# Fitting a Helical Minibinder to a DUF4259 Protein

An acidic surface poses a chemical problem for a binder. Its carboxylates are well solvated, and covering them costs energy unless the binder replaces the displaced water with suitable partners. This site on a DUF4259 domain-containing protein spreads aspartates and glutamates across helices and loops, among a tyrosine and several polar and basic residues.

Target sequence: MGAWGVDTFDNDTACDWAASLEDYEDLSLVTSALQTAIDESEDYLNADVASAALAACEVIARLHGRFGARNSYTESVDEWVRAHPLVPDDSIVALALEAIDAVLGKHSELRQLWEEGDGNAAAWKQSVESLRRRVSG

Starting minibinder, 74 residues: SRAFRRFRRLFGEKADKEAAEFLLRAVVFQQRRGSSEEELAEAFARQVRRNYGDGATDAQLQELLRLFKEEAAQ

Co-folded model of the target and the binder:
Amino acid sequence: MGAWGVDTFDNDTACDWAASLEDYEDLSLVTSALQTAIDESEDYLNADVASAALAACEVIARLHGRFGARNSYTESVDEWVRAHPLVPDDSIVALALEAIDAVLGKHSELRQLWEEGDGNAAAWKQSVESLRRRVSG
Amino acid sequence: SRAFRRFRRLFGEKADKEAAEFLLRAVVFQQRRGSSEEELAEAFARQVRRNYGDGATDAQLQELLRLFKEEAAQ
């Protein structure tokens, strides 16, 4: 499925990942998504993996109280964050920033698809950079 | 496909359809980004070894890559 916007949850992959998060009460699914993206970034960071990693970064940002877009597509993540007021430690924040670098990097299929697409690459990159700022504080 | 059957012969049950589709997409990605043949071969070998182990020789990996490239061209 394609994306209907440039924001993190404007695609089926991110929304499906968010639905899976509902089965967890800790950050293990978040950490797993981030680490998978970093591991794949050496050669081929698959677009679905990249999309899930951005969704995982949104959880970290929203646990810090730094919400991006809030709409029907973010409701499950926003509710999860409200229900599980965890404090991400410095190591998971560093992992998230590394995953964002991977998503914006030269081996990212998601970046390649946006750059080859219909002219929304700059807006997408700005959305990801906003997320980076929200993760880092 | 020939690529999938060879992949499965080399790596057994972990070389399933999803894994083959992943490798196909990886090859297409490298081609679209303009990787040289050497870069593509190195990336392919690293990905296969990382995900499925060291069970294939360099010659077997070269032939497997050739089959995935043929499939990508279709």
């Amino acid at each position: 499925m394609g994306a209907w916007g440039v924001d993190t949850f404007d695609n089926d992959t991110a929304c499906d990942w968010a639905a899976s998060l509902e089965d967890y009460e800790d950050l293990s699914l978040v950490t797993s998504a981030l680490q998978t993206a970093i591991d794949e970034s050496e050669d081929y960071l698959n677009a679905d993996v990249a999309s899930a990693a951005l969704a995982a970064c949104e959880v970290i940002a929203r646990l810090h109280g730094r919400f991006g877009a809030r709409n029907s597509y973010t409701e499950s993540v926003d509710e999860w964050v409200r229900a599980h007021p965890l404090v991400p430690d410095d190591s998971i924040v560093a992992l998230a920033l590394e995953a964002i670098d991977a998503v914006l990097g030269k081996h990212s299929e998601l970046r390649q698809l946006w750059e080859e697409g219909d002219g929304n690459a700059a807006a997408w990159k700005q959305s990801v950079e906003s997320l980076r700022r929200r993760v880092s504080g | 496909s020939r690529a999938f059957r060879r992949f499965r012969r080399l790596f057994g049950e972990k070389a399933d359809k999803e894994a083959a589709e992943f490798l196909l997409r990886a090859v297409v990605f490298q081609q679209r980004r303009g990787s040289s043949e050497e870069e593509l071969a190195e990336a392919f070998a690293r990905q296969v070894r990382r995900n499925y182990g060291d069970g294939a020789t360099d010659a077997q990996l070269q032939e497997l890559l050739r089959l995935f490239k043929e499939e990508a061209a279709q």

All structures and effects here come from comparing computed models, not from measurement. Each round mutates the parent sequence, meaning the best design so far, and a variant replaces it only by ranking higher.

## Helix 2 and its neighbors

Round 1 introduces F22D and R32A, upon which the complex is predicted to form less readily. In the parent sequence, Phe22 on helix 2 rests against target Glu40, Tyr44 and Asn46, while binder Arg32 forms a salt bridge with target Glu116. The variant cannot be placed reliably on the target. A carboxylate near target Glu40 and the loss of an ion pair could each be costly, but this round does not separate them.

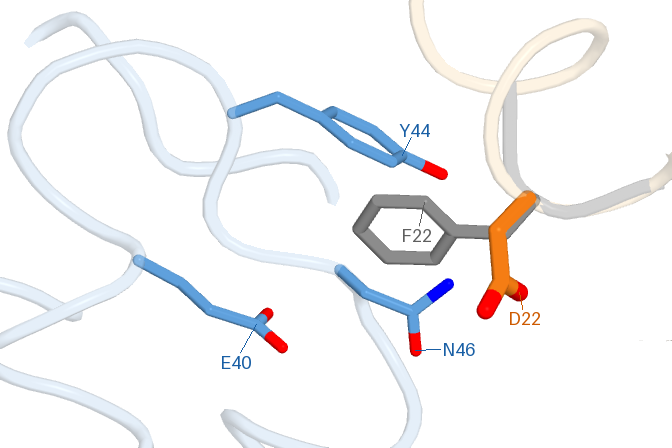
F22D overlaid on the parent pose near target Glu40, Tyr44 and Asn46, with the old side chain gray, the new one orange and target residues blue. Throughout, dashed lines are the polar contacts of just the one model drawn; the text goes by what most predictions agree on, which may be fewer bonds.

Round 2 combines R33T and R46H, and with them the modelled complex seems more loosely bound. Binder Arg33 ordinarily hydrogen-bonds to the backbone of target Lys106, and Arg46, on binder helix 3, pairs with target Glu42 and Asp43. The variant's position is uncertain, but these shorter, largely uncharged replacements would probably struggle to keep those interactions.

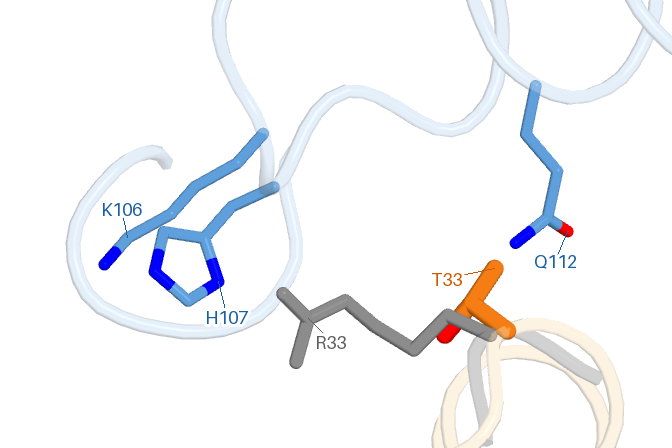
R33T overlaid on the parent pose, with target Lys106, His107 and Gln112.

Round 3, R25H with F29M, is flagged for a possible loss of predicted affinity. Binder Arg25 lies against target Tyr44 and pairs with Asp48. One helical turn along, binder Phe29 nestles among target Tyr44, His107, Ser108, Glu109 and Gln112. No dependable arrangement emerges for the variant, perhaps for want of the charge, the phenyl ring or both.

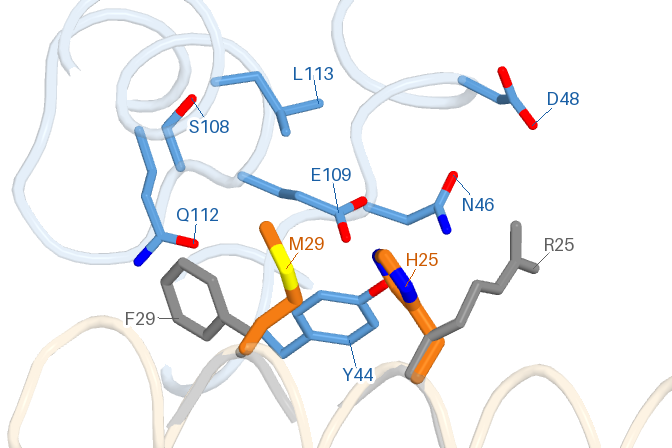
R25H and F29M overlaid on the parent pose, with target Tyr44, Asp48, Glu109 and Gln112.

Round 4 tests S35D, and the variant's computed affinity declines relative to the parent sequence. Ser35 lies in a binder loop and makes no lasting contact with the target, so contacts do not explain the result. Longer-range repulsion from the acidic surface is one possibility.

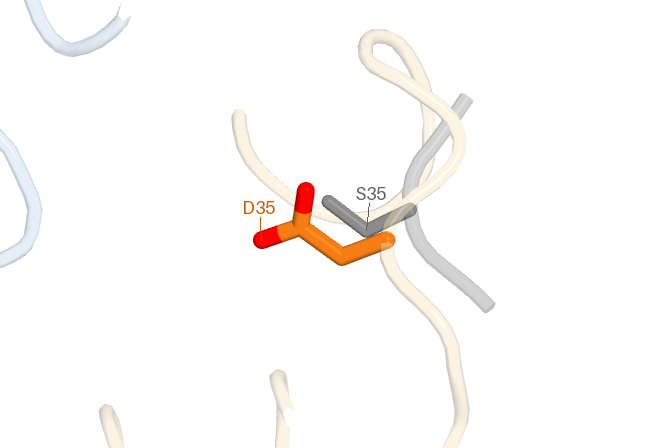
S35D, with no target residue close enough to be drawn.

Round 5 pairs F29M with R32N, and the complex is expected to form less readily. Flexible methionine replaces the flat ring at binder position 29, and neutral asparagine cannot form a salt bridge with target Glu116. The model leaves the binder's placement unresolved. As in round 3, F29M has a companion mutation, so its own effect remains unknown.

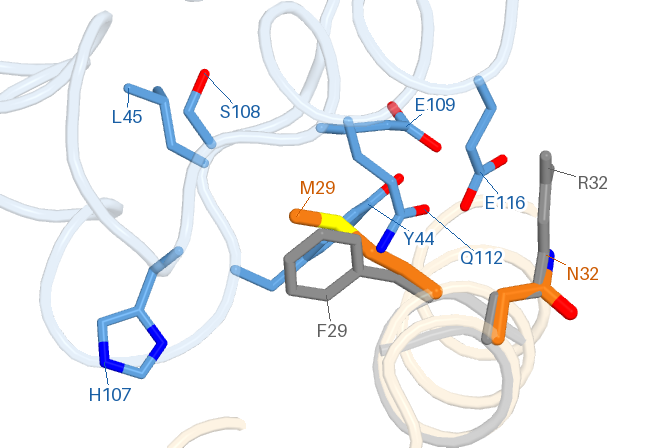
F29M and R32N overlaid on the parent pose, with target Tyr44, His107, Gln112 and Glu116.

With R33F in round 6, the predicted complex seems more loosely bound. Phenylalanine has no side-chain donor to replace arginine's hydrogen bond to the backbone of target Lys106, and no clear docking is found. A nonpolar ring may be a poor match for this polar part of the site.

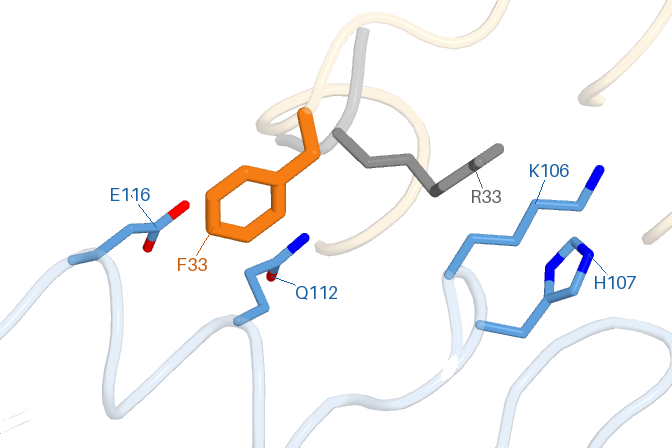
R33F overlaid on the parent pose, with target Lys106, His107, Gln112 and Glu116.

Round 7 makes F22S, and the prediction flags a possible affinity loss. Serine is too small to reproduce the ring's packing against target Glu40, Tyr44 and Asn46, and the variant's orientation is uncertain. Because this mutation stands alone and adds no charge, it suggests that binder Phe22 itself matters.

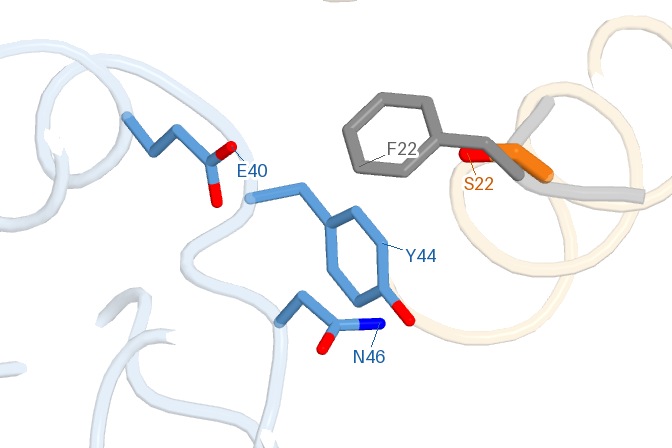
F22S beside target Glu40, Tyr44 and Asn46.

## Around the target's Asp43 and Tyr44

In round 8, the A43Y variant's computed affinity falls below that of the parent sequence. Binder Ala43, on helix 3, touches the target's Asp43 (the shared number is coincidental). The tyrosine variant has no well-defined fit, plausibly because a phenol ring crowds a space suited to a methyl group.

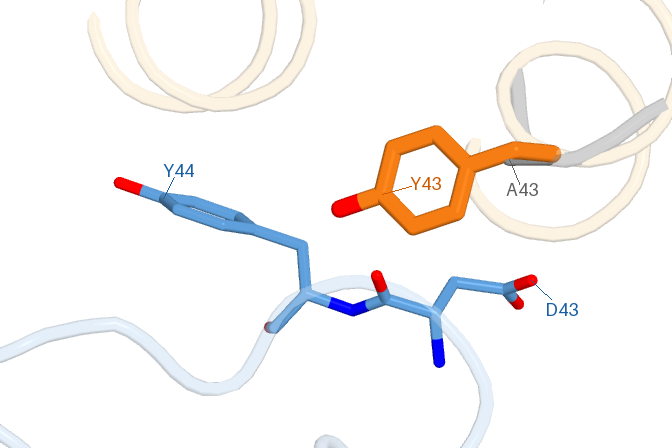
A43Y overlaid on the parent pose, with target Asp43 and Tyr44.

Upon A26F and Q47R in round 9, the complex is predicted to form about as readily as before. Binder Ala26 touches target Tyr44, whereas Phe26 also reaches Asp43. Binder Gln47 rests against that aspartate, whereas Arg47 forms a salt bridge with it and hydrogen-bonds to the backbone of target Glu40 and Tyr44. Meanwhile, binder Ala43 and Arg50 lose their contacts with Asp43. Gains and losses appear to cancel, and neither mutation is carried forward.

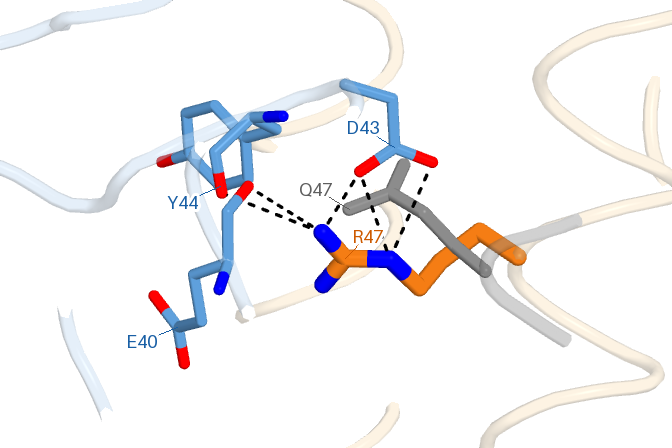
Q47R beside target Glu40, Asp43 and Tyr44.

With R25W in round 10, the modelled complex seems less tightly bound. Binder Arg25 offers both a surface for target Tyr44 and a charge for target Asp48. Tryptophan could supply only the surface, and the variant is not placed with confidence, which suggests that packing alone is insufficient here.

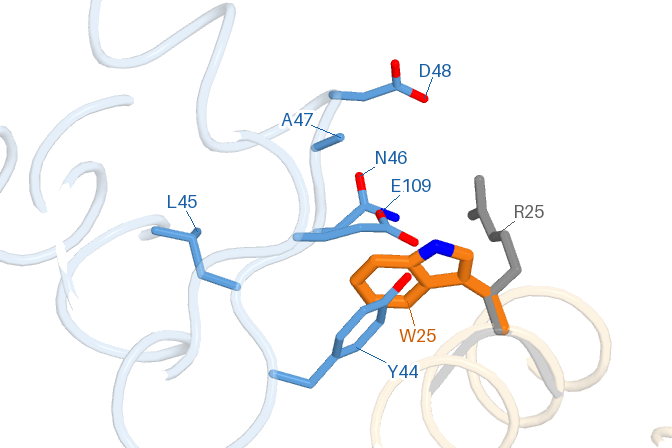
R25W overlaid on the parent pose, with target Tyr44, Asp48 and Glu109.

Round 11, A26M, draws a flag for a possible drop in predicted affinity. Binder Ala26 sits against target Tyr44, and the methionine variant has no reliable placement. Simple crowding is a doubtful explanation, since the larger phenylalanine is tolerated alongside Q47R. The contacts leave this result unexplained.

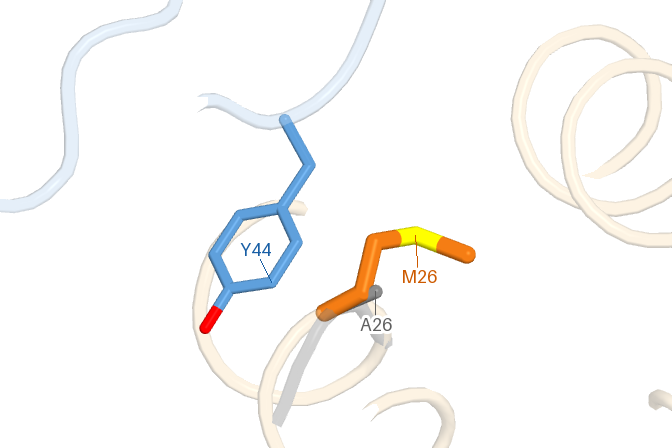
A26M overlaid on the parent pose, with target Tyr44.

## The C-terminal end of helix 2

Round 12 introduces R32K and R33E, and computed affinity improves over the parent sequence. Binder Lys32 keeps the salt bridge to target Glu116 and packs against both it and Gln112. Binder Glu33 gives up the backbone bond to target Lys106 for a salt bridge with Arg111 and a hydrogen bond to Gln112. Even an acidic target can thus offer a partner for a carboxylate, although the gain cannot be assigned to either mutation alone.

Contacts also shift elsewhere. Binder Arg25 gains a salt bridge to target Glu109, and binder Phe29 a backbone hydrogen bond with target Gln112. On helix 3, Arg46 and Arg50 release target Glu42, and Ala43 leaves target Asp43. Both mutations enter the parent sequence.

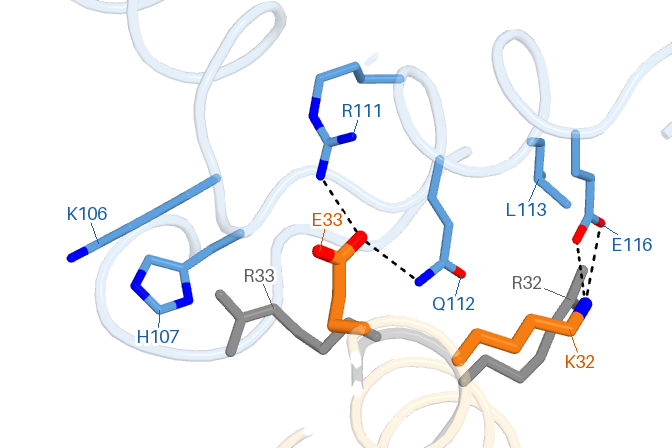
R32K and R33E beside target Lys106, Arg111, Gln112 and Glu116.

Upon Q30N and E33Q in round 13, the complex is predicted to form far less readily. Binder Gln30 hydrogen-bonds to the backbone of target Asp43, and asparagine, a methylene shorter, may not reach. Binder Gln33 keeps glutamate's shape but lacks the charge that pairs with target Arg111. Together, these conservative mutations leave the model without a convincing complex.

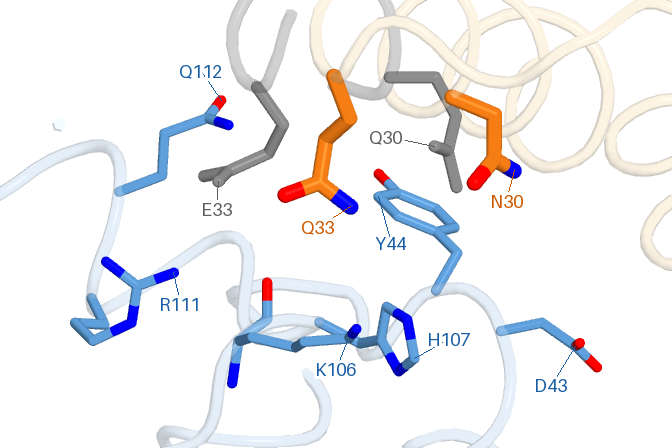
Q30N and E33Q beside target Asp43, Tyr44, Arg111 and Gln112.

With R25L and E33L in round 14, the modelled complex seems much more loosely bound. Leucine can replace neither the salt bridges from binder Arg25 to target Asp48 and Glu109 nor the bonds from binder Glu33 to target Arg111 and Gln112. Docking becomes uncertain, plausibly because helix 2 loses charged anchors at separate points along its face.

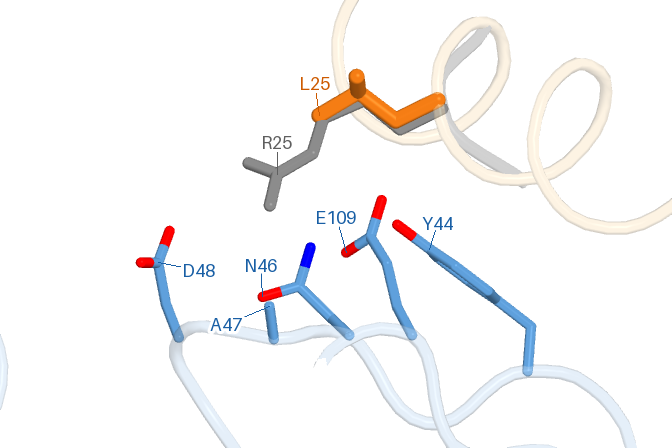
R25L overlaid on the parent pose, with target Tyr44, Asp48 and Glu109.

## Helices 2 and 3 along the acidic stretch

Round 15 combines Q30W and R50K, and the prediction flags a possible affinity gain. Binder Trp30 preserves glutamine's hydrogen bond to the backbone of target Asp43 and adds packing against Asp43 and Tyr44. An indole suits this dual role because it carries an NH donor on a broad ring. Binder Lys50 only grazes target Asp39 and Glu40, whereas Arg50 pairs with target Asp43. The new packing may outweigh the lost salt bridge, but neither mutation is tested alone. Both are carried forward.

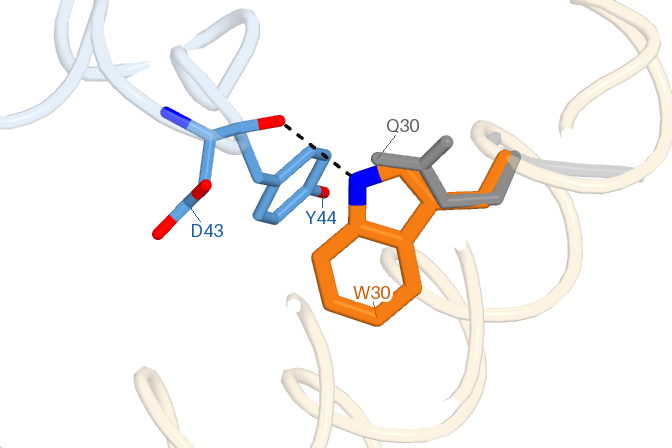
Q30W beside target Asp43 and Tyr44.

In round 16, the N51K variant's computed affinity rises above that of the parent sequence. Asn51, on binder helix 3, has no persistent partner, whereas Lys51 forms a salt bridge with target Glu40. The longer, positive side chain probably helps by reaching a carboxylate that asparagine cannot. N51K joins the parent sequence.

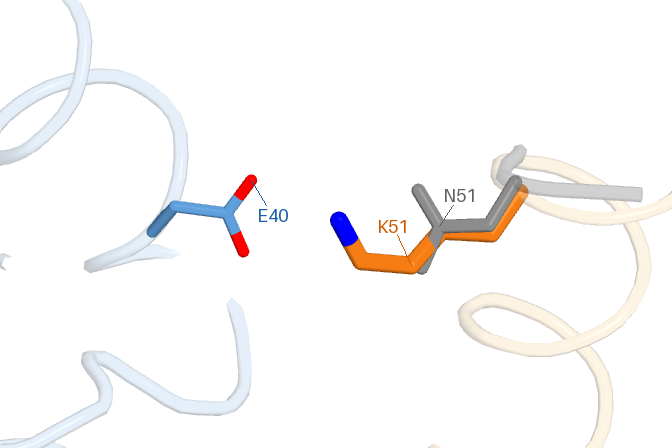
N51K beside target Glu40.

Round 17 makes R25L and Q47H, upon which the complex is expected to form far less readily. Binder Gln47 now only brushes target Asp43 and Tyr44, while binder Arg25 pairs with target Asp48 and Glu109. The variant cannot be positioned reliably. Loss of those salt bridges is a plausible cause, though histidine may contribute.

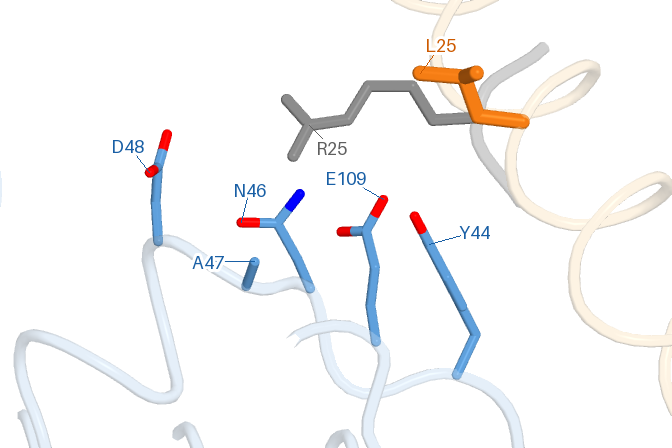
R25L beside target Tyr44, Asp48 and Glu109.

With R25H alone in round 18, the predicted complex seems more loosely bound. Binder His25 makes only glancing contact with target Tyr44 and Glu109, and the salt bridges to Asp48 and Glu109 are gone. Histidine is shorter than arginine and mostly neutral. A need for reach and positive charge would fit every substitution tried at this position.

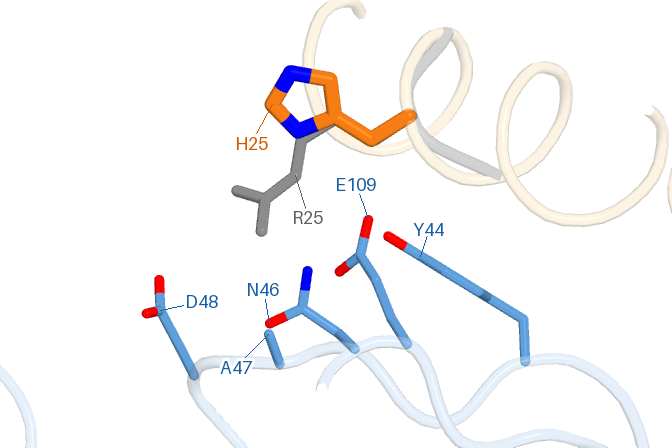
R25H beside target Tyr44, Asp48 and Glu109.

## The whole interface

The best design is the round 16 variant, carrying Q30W, R32K, R33E, R50K and N51K. It ranks far above the starting design, and its interface is predicted with confidence.

Final sequence: SRAFRRFRRLFGEKADKEAAEFLLRAVVFWQKEGSSEEELAEAFARQVRKKYGDGATDAQLQELLRLFKEEAAQ

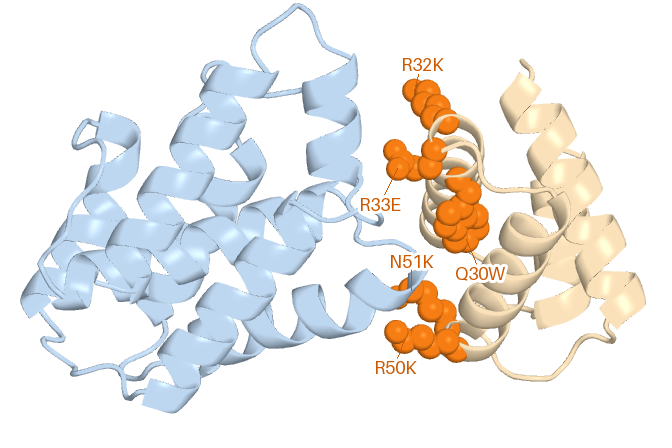
The final complex, with the target pale blue, the binder pale orange and side chains that differ from the start as orange spheres.

The predictions favor a binder whose helix 2 surrounds target Tyr44 with aromatic side chains, Phe22, Phe29 and Trp30, with Ala26 between them. Charges matched to local partners flank this patch: binder Arg25 for target Asp48 and Glu109, binder Lys32 for target Glu116, and binder Glu33 for target Arg111. On helix 3, they favor a small residue at position 43 and long, positive side chains at 46 and 51, facing target Asp43 and Glu40 respectively.

They disfavor a small polar residue at binder position 22, loss of the charge at 25, methionine at 26, phenylalanine at 33, aspartate at 35 and tyrosine at 43. Paired mutations also caution, less directly, against removing the ring at 29, shortening residue 30 or neutralizing 32, 33 or 46. Overall, the models prefer aromatic packing around the target's tyrosine, with each surrounding charge suited to its nearest partner on the target.